Target, a phage tail assembly protein from Fretibacterium: MQIKLSHPVVSDGTELRVLNLRRPKVRDVLLAAKIGGTDEEKEIRVLANLCEVAPDVVEELDMADYKKLQDGYRSFFEEDGRA

Starting nanobody, numbered sequentially along the chain: QVQLQESGGGLVAAGGSLRLSCAASGNTSSIFRTGWYRQAPGKERELVASILIDGTTNYADSVKGRFTISRDNAKNTVYLAMASLKPEDTAVYYCAAALAGDLFSVFSDGGRAGYWGQGTQVTVSS

The two are predicted to dock like this:
């Protein structure tokens, strides 16, 4: 899933205008749940791993672009209510 | 949509045992974490024990060694075995579930799980 950034961020000297959010696996969420930290740090760690970027990159996002990551993650489960 | 139904509460003497059950129905395959919470009168709700999708458990310090959380996947039921009960354990006990699609609920120990049962009263007499 491609996430277009309204406010590009710099990672290792490269400007990122897009993040590619992959589908989550059980392992992605379990690893964050077990490492510790605040609830917010765990969420950032999951989203950063799914985008294959360092957590610092996600921490530097505009809040509106971060919300796009949250919405993108949630959208992978929109079919869950269909049993 | 997940529905949760607690059972097994009641009145028990100090030092006694109870087993609470939390039966889940609906979209149960999406449950990532199930937790037991309790709330005594005039106090904030607190996490007692939780179990993750892989079976990893966590306990509040006040109940370690006395309470055991477990899951029966065939019955979609999570249990809380309570032993060596104390008057301080008196509370309404709630079952709660967090679905994998809501990271905010999955990581919250403070009881922001997306689905809650109605609660079951546990009263421990001295």
């Amino acid at each position: 899933m491609q996430i277009k950034l309204s406010h590009p961020v710099v990672s290792d000297g490269t400007e990122l205008r897009v993040l590619n959010l992959r589908r989550p696996k059980v392992r992605d969420v379990l690893l964050a749940a077990k490492i510790g930290g605040t609830d917010e740090e765990k969420e950032i760690r999951v989203l950063a791993n799914l985008c294959e970027v360092a957590p610092d990159v996600v921490e530097e996002l505009d809040m509106a672009d971060y919300k796009k990551l949250q919405d993108g993650y949630r959208s992978f489960f929109e079919e869950d209510g269909r049993a | 949509q997940v529905q949760l139904q607690e059972s097994g509460g009641g009145l028990v003497a100090a030092g006694g045992s109870l087993r609470l059950s939390c039966a889940a129905s609906g979209n149960t395959s999406s449950i990532f974490r199930t937790g037991w919470y309790r709330q005594a009168p005039g106090k904030e709700r607190e996490l007692v024990a939780s179990i993750l999708i892989d079976g990893t458990t966590n306990y509040a310090d006040s109940v370690k060694g006395r309470f055991t959380i477990s899951r029966d996947n065939a019955k979609n039921t999570v249990y809380l075995a309570m032993a060596s009960l104390k008057p301080e354990d008196t509370a309404v006990y709630y079952c709660a579930a967090a679905l994998a699609g809501d990271l905010f609920s999955v990581f919250s120990d403070g009881g922001r799980a997306g689905y809650w049962g109605q609660g079951t009263q546990v009263t421990v007499s001295s």

All structures and outcomes described here were computational predictions, and none was confirmed by experiment.

## Mutant 1: G101L+F107W

Both mutations lay in the binder's CDR3, where G101 grazed target Y73, R74 and F77, and F107 sat in a pocket formed by target V29, A32, A33, D39, K42, E43 and V46. The mutant scored below the starting sequence, which remained the parent.

L101 rested against target R74 and F77. W107 hydrogen-bonded to the target D39 backbone but left V29, and binder R112 lost its salt bridge to D39. Tryptophan may have been too bulky for the pocket, although neither mutation was tested alone.

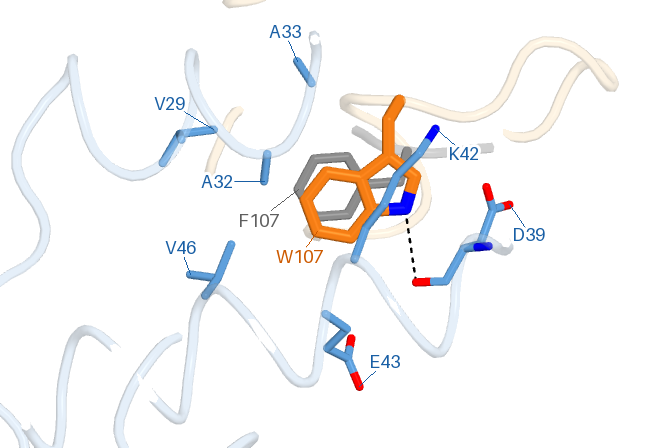
F107W among target V29, A32, A33, D39, K42, E43 and V46, with the old side chain in gray, the new one in orange and target residues in blue. The close-ups each come from a single predicted structure, whose polar contacts are dashed; the text follows the consensus of the predictions, so the two can differ.

## Mutant 2: L52E+F104D

Binder L52 in CDR2 lay against target L30, while F104 in CDR3 only brushed target E43. Making both acidic gave a score level with the parent sequence, which was retained.

Neither new residue held a steady contact, and binder I53 picked up target V26. Both hydrophobic side chains appeared dispensable here, unless opposing effects cancelled.

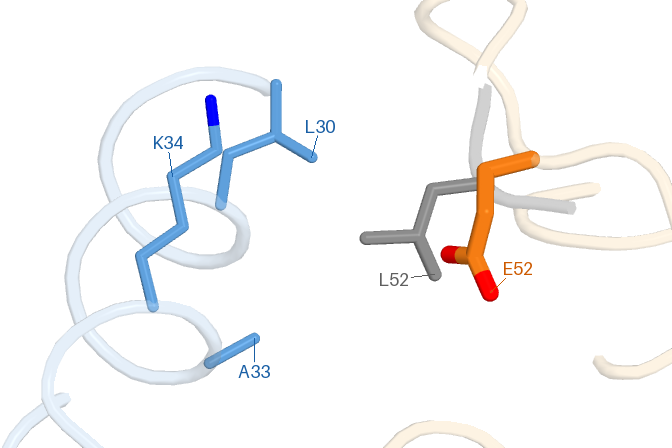
L52E beside target L30, A33 and K34.

## Mutant 3: F32H

The binder's CDR1 residue F32 covered target V29 and L30. With histidine in its place, the design scored below the parent sequence and was dropped.

H32 reached the same residues, while the salt bridge from binder R112 to target D39 disappeared. A smaller, more polar ring probably suited this aliphatic patch less well.

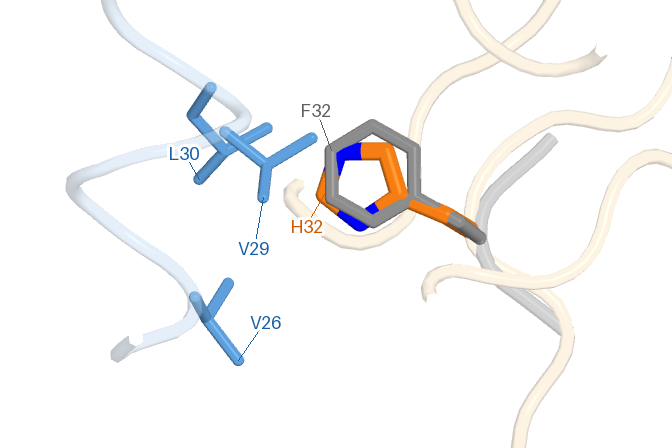
F32H with target V26, V29 and L30.

## Mutant 4: F104R

Arginine replaced binder F104, which had made only marginal contact with target E43. This mutant scored above the parent sequence and took its place.

R104 lightly touched target E43 and Q70. A positive charge near E43 plausibly suited this peripheral site better than a phenyl ring, although no salt bridge formed. Binder R112 again lost its bridge to target D39, suggesting that this pairing was not essential.

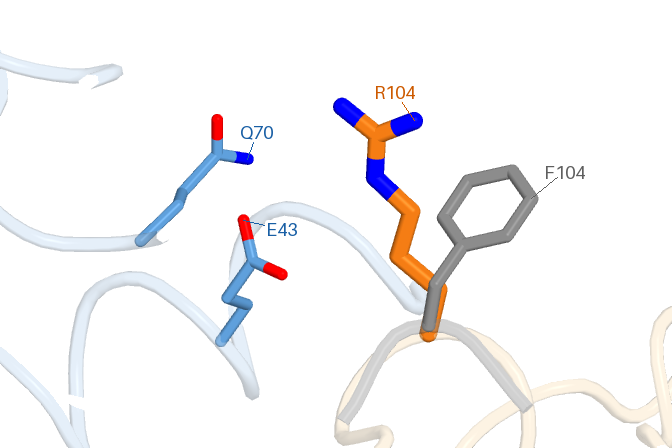
F104R near target E43 and Q70.

## Mutant 5: F107Y

This mutation added a hydroxyl to binder F107, the ring enclosed by target V29, A32, A33, D39, K42, E43 and V46. The result scored below the parent sequence and was not kept.

Y107 retained those neighbours and hydrogen-bonded to the target V29 backbone, so the contacts did not explain the decline.

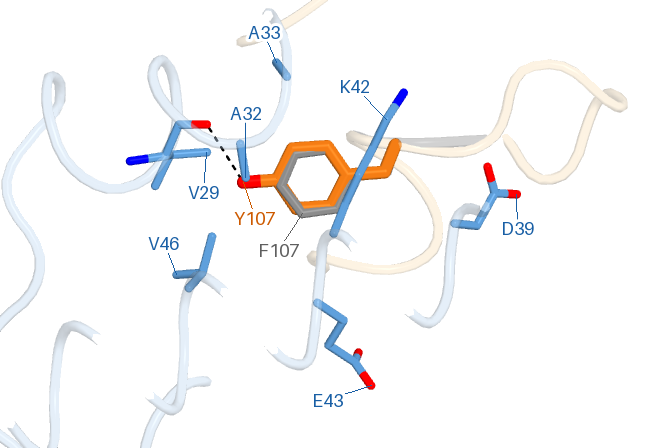
F107Y among target V29, A32, A33, D39, K42, E43 and V46.

## Mutant 6: S30L+D54R

Binder S30 in CDR1 had no stable partner, whereas D54 in CDR2 touched target L30 and formed a salt bridge with target K34. The pair scored far below the parent sequence and was discarded.

The binder could not be placed reliably on the target, leaving no contacts to interpret. Repulsion between R54 and target K34 was a plausible cause, but S30L could also have contributed.

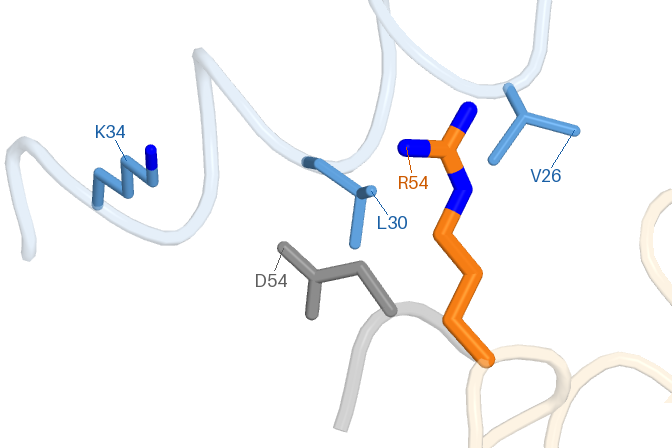
D54R with target V26, L30 and K34.

## Mutant 7: T56S+D109S

In CDR2, binder T56 lay against target K34 and hydrogen-bonded to it. In CDR3, D109 sat near the like charge of target D39. Serine at both positions scored about the same as the parent sequence and was not adopted.

S56 lost the hydrogen bond and only skimmed K34, and S109 made little contact with D39. Relief of repulsion may have offset the lost bond, or both effects may have been small.

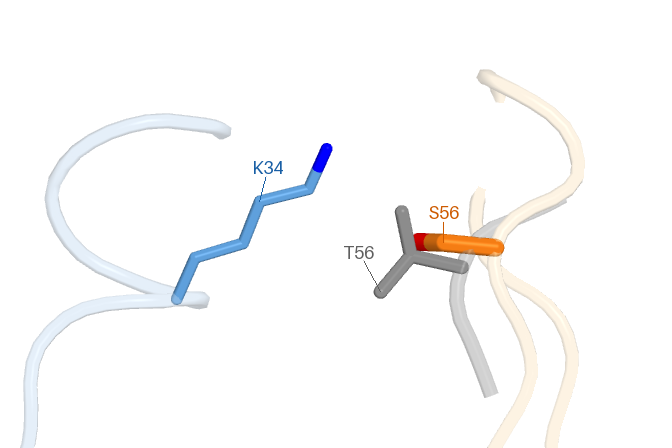
T56S next to target K34.

## Mutant 8: I53L+R104P+D109S

Binder I53 in CDR2 contacted target L30, R104 grazed target E43 and Q70, and D109 lay near target D39. The triple mutant scored far below the parent sequence, which stayed in place.

L53 shifted to target V26, P104 brushed E43, and the S109 backbone hydrogen-bonded to D39. Proline removed the previously favored arginine and may have constrained CDR3, but its effect could not be separated from the others.

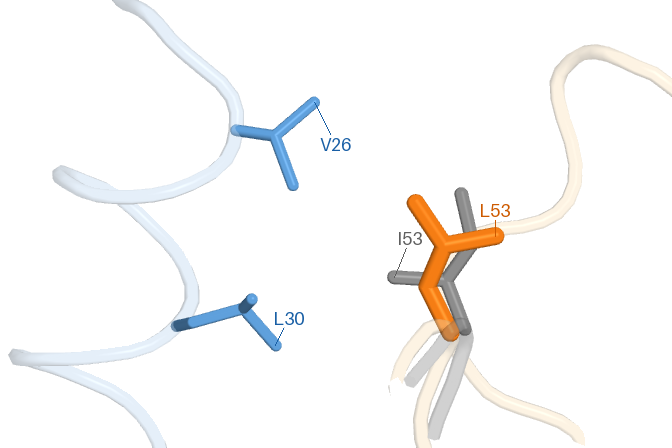
I53L with target V26 and L30.

## Mutant 9: S30H+G101W+V106I

Binder S30 lacked a steady contact, G101 lay loosely beside target Y73, R74 and F77, and V106 in CDR3 just reached target V29. Enlarging all three gave a design that scored above the parent sequence and succeeded it.

H30 met target D80, W101 lay against target F77 and R82, and I106 settled onto V29. Binder F32 also gained target V26. The larger side chains probably filled unused space, though no single mutation could be credited.

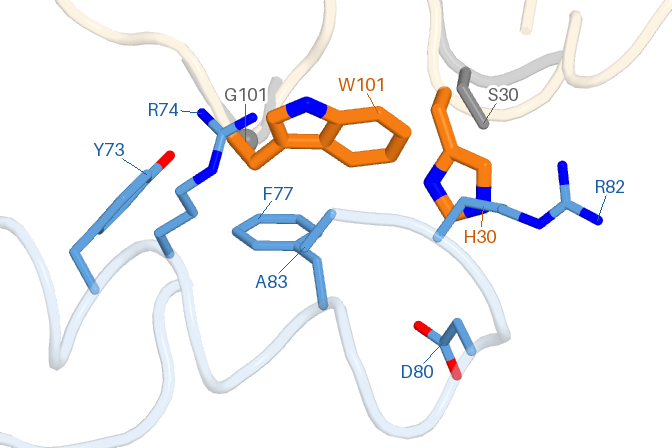
G101W and S30H with target Y73, R74, F77, D80, R82 and A83.

## Mutant 10: F32Y

Binder F32, now touching target V26, V29 and L30, was changed to tyrosine. The mutant scored far below the parent sequence and was set aside.

Y32 kept V29 and L30 but lost V26. Despite some new contacts elsewhere, binder L52 and I53 came away from L30, and D54 lost its salt bridge to target K34. As with histidine, added polarity seemed ill suited to this patch, and here it may also have displaced CDR2.

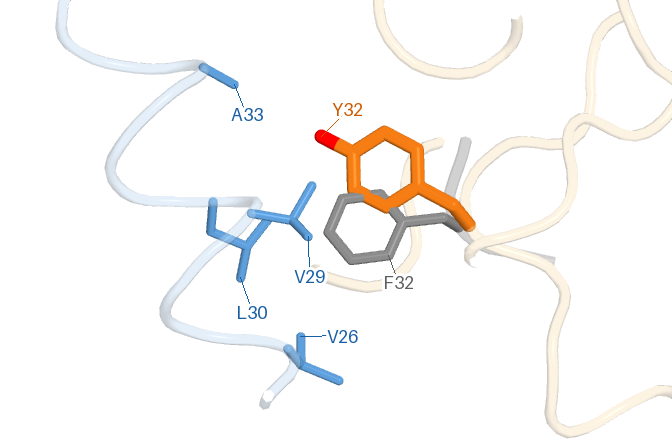
F32Y with target V26, V29, L30 and A33.

## Mutant 11: D54V+A100N

Binder D54 paired with target K34 and touched L30. A100 in CDR3 contacted target F77 and hydrogen-bonded through its backbone to target Y73. Together, the substitutions scored far below the parent sequence and were rejected.

N100 preserved the contacts of alanine. V54 could form no salt bridge and only grazed target V26 and L30, while binder L52 and I53 lost L30 and H30 lost target D80. This pattern pointed to D54V, without isolating it.

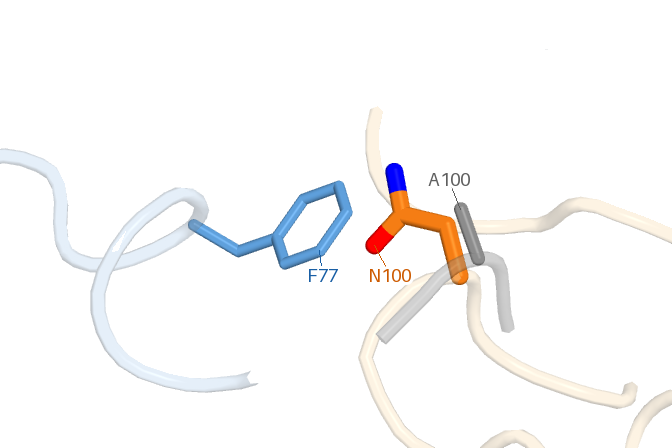
A100N beside target F77.

## Mutant 12: D102G

Binder D102 in CDR3 made only glancing contact with target R74. Its replacement by glycine scored far below the parent sequence and was not carried forward.

G102 had no stable partner, and binder R104 gained a salt bridge to target E43. These contacts did not account for so large a drop. Glycine may have loosened the loop or removed a longer-range attraction to R74.

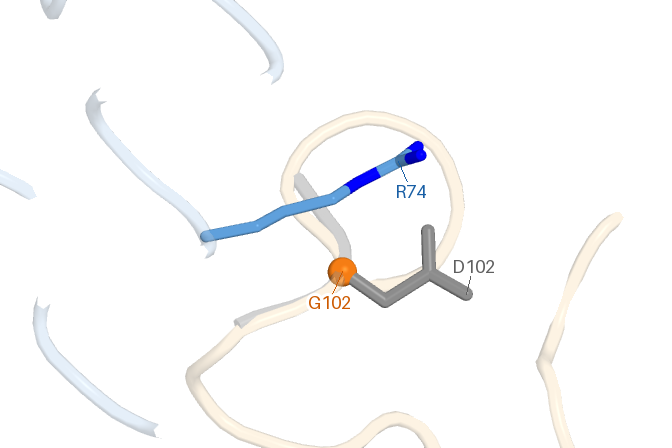
D102G near target R74.

## Mutant 13: L52Q

Glutamine was substituted for binder L52, which rested on target L30. The score fell far below that of the parent sequence, which was kept.

Q52 scarcely reached L30, binder I53 moved from L30 to target V26, F32 lost V26, and D54 lost its bridge to target K34. Because L52E had been tolerated alongside F104D in an earlier parent, polarity alone was an unlikely explanation. The wider disturbance of CDR2 probably mattered more.

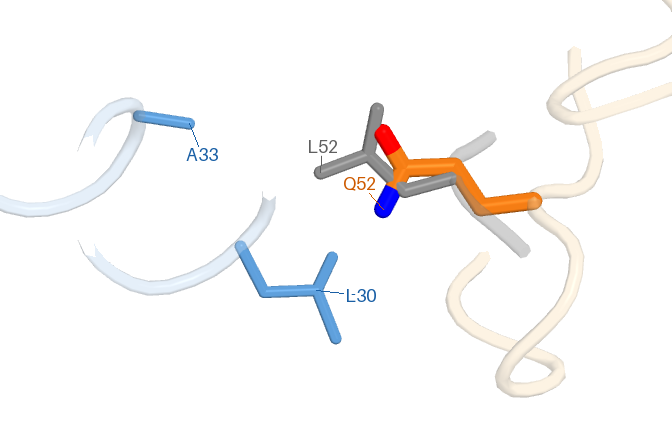
L52Q with target L30 and A33.

## Mutant 14: F107Y+D109S

Binder F107 occupied the pocket bounded by target V29, A32, A33, D39, K42, E43 and V46, and D109 lightly touched D39. This combination scored above the parent sequence and became the new parent.

Y107 hydrogen-bonded to the target V29 backbone and gave up D39, which S109 engaged through backbone and side-chain hydrogen bonds. Binder L103 exchanged target V29 for L47. Replacing a like charge with a hydrogen-bond donor plausibly helped. However, F107Y alone had scored below an earlier parent and D109S had brought no gain alongside T56S, so the benefit may have depended on their pairing or on the mutations acquired since.

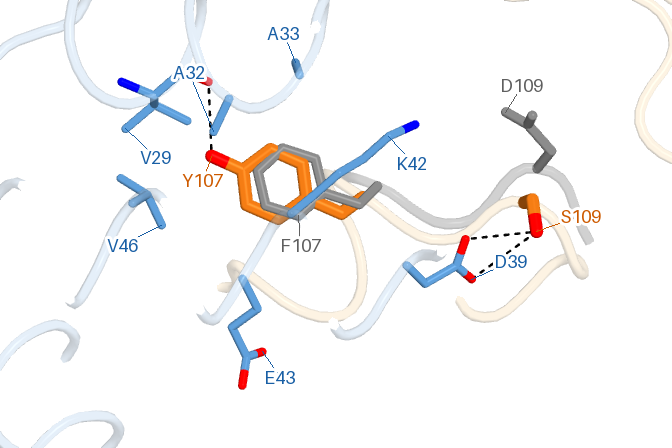
F107Y and D109S among target V29, A32, A33, D39, K42, E43 and V46.

## Mutant 15: T56S

Binder T56, which leaned on target K34 and hydrogen-bonded to it, was this time mutated alone. The design scored on a par with the parent sequence, and threonine was retained.

S56 kept only a faint contact with K34, and binder W101 lost target R82. The threonine hydrogen bond apparently added little, perhaps because binder D54 still paired with K34.

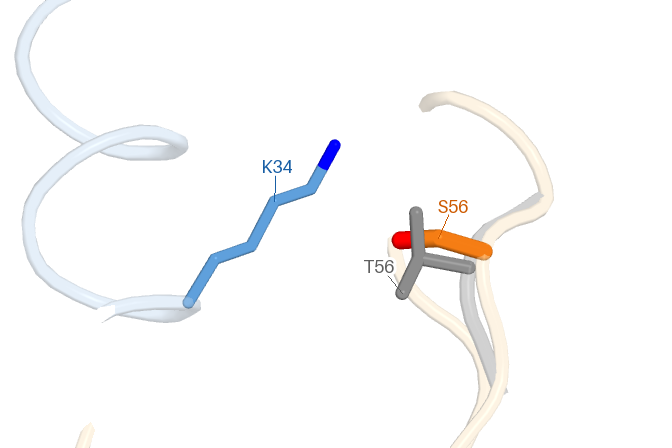
T56S beside target K34.

## Mutant 16: R33K+T56S

Binder R33 in CDR1, which had no persistent target contact, was mutated together with T56, a partner of target K34. The score was essentially unchanged, and so was the parent sequence.

K33 likewise found no partner, and S56 again only brushed target K34. Both positions seemed to tolerate conservative replacement.

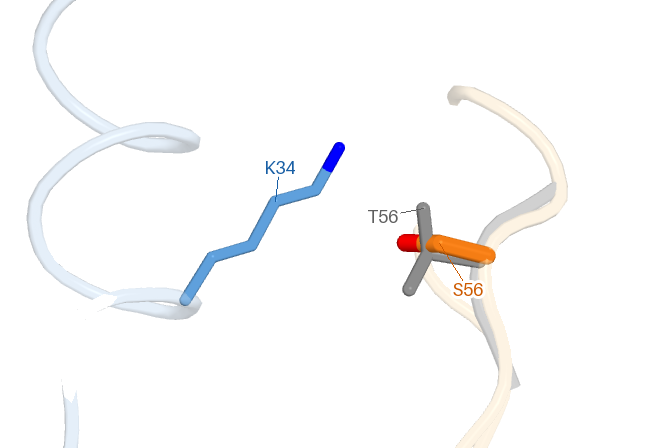
T56S and the neighbouring target residue K34.

## Mutant 17: A100M

Methionine replaced binder A100, which touched target F77 and made a backbone hydrogen bond to target Y73. The mutant scored about level with the parent sequence and was not adopted.

M100 reproduced both interactions and added none. As with asparagine earlier, the backbone bond persisted, suggesting that side-chain size mattered little here.

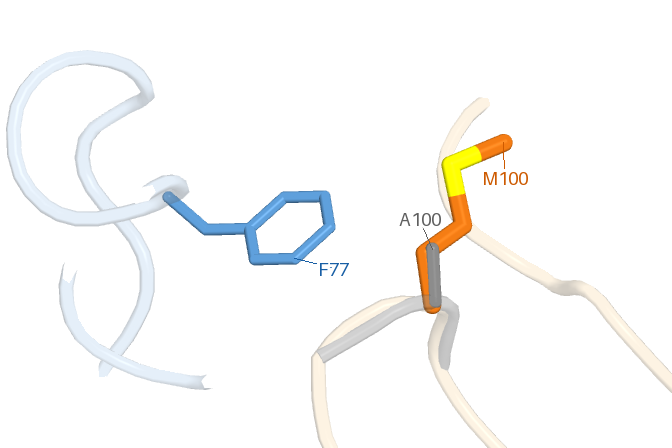
A100M next to target F77.

## Mutant 18: L52Y+L103G+S109P

Binder L52 contacted target L30, L103 in CDR3 nestled among target E43, V46, L47 and Y73, and S109 hydrogen-bonded to target D39. Changing all three put the score far below that of the parent sequence, which was retained.

No dependable binding arrangement was predicted. Glycine removed a central hydrophobic side chain, proline lacked the hydrogen-bond donors of serine, and tyrosine added bulk to CDR2. Any of these could have been responsible.

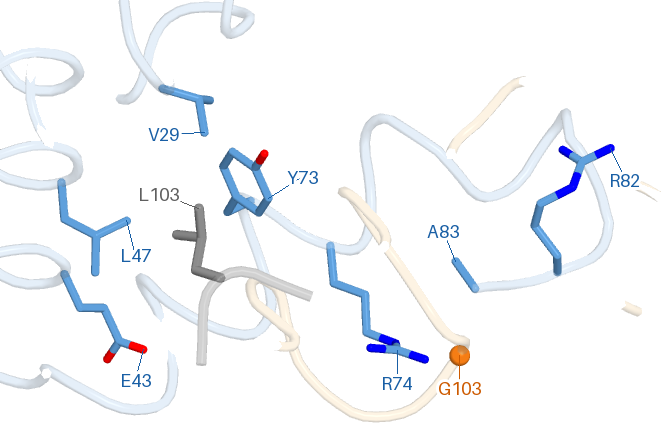
L103G, laid onto the parent's pose, with target V29, E43, L47, Y73, R74, R82 and A83.

## Final design and preferences of the target

The best design was mutant 14, which carried S30H+G101W+F104R+V106I+F107Y+D109S, scored far above the starting sequence and had a confidently predicted interface.

Final sequence: QVQLQESGGGLVAAGGSLRLSCAASGNTSHIFRTGWYRQAPGKERELVASILIDGTTNYADSVKGRFTISRDNAKNTVYLAMASLKPEDTAVYYCAAALAWDLRSIYSSGGRAGYWGQGTQVTVSS

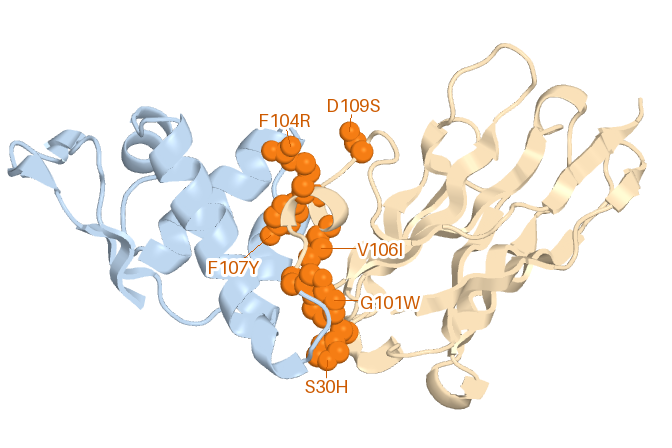
The final complex, with the target in pale blue, the binder in pale orange and side chains that differ from the start as orange spheres.

The predictions favored a binder that covered the target's helices with hydrophobic CDR3 side chains. An aromatic ring at 107 filled the pocket around target V29, A33, K42 and V46, with L103 alongside on target V46, L47 and Y73. Tyrosine at 107 was favored only together with S109, a small neutral donor facing target D39. Larger residues at 30, 101 and 106 helped as a group, with H30 reaching target D80, W101 covering target R74, F77 and R82, and I106 meeting target V29. Arginine was preferred to phenylalanine at 104, near target E43.

Outside CDR3, the predictions favored a nonpolar phenylalanine at 32 over target V29 and L30, and a CDR2 arrangement that held L52 and I53 against L30 and the acidic D54 against target K34. Every mutant that lost this salt bridge scored far below its parent. Binder positions 33, 56 and 100 were more permissive, accepting lysine, serine and methionine, respectively.

The clearest changes to avoid in the binder were polar rings at 32, glutamine at 52 and glycine at 102. Loss of the acid at 54, glycine at 103, tryptophan at 107 and proline at 104 or 109 also appeared disfavored, although each was tested only in combination with other mutations.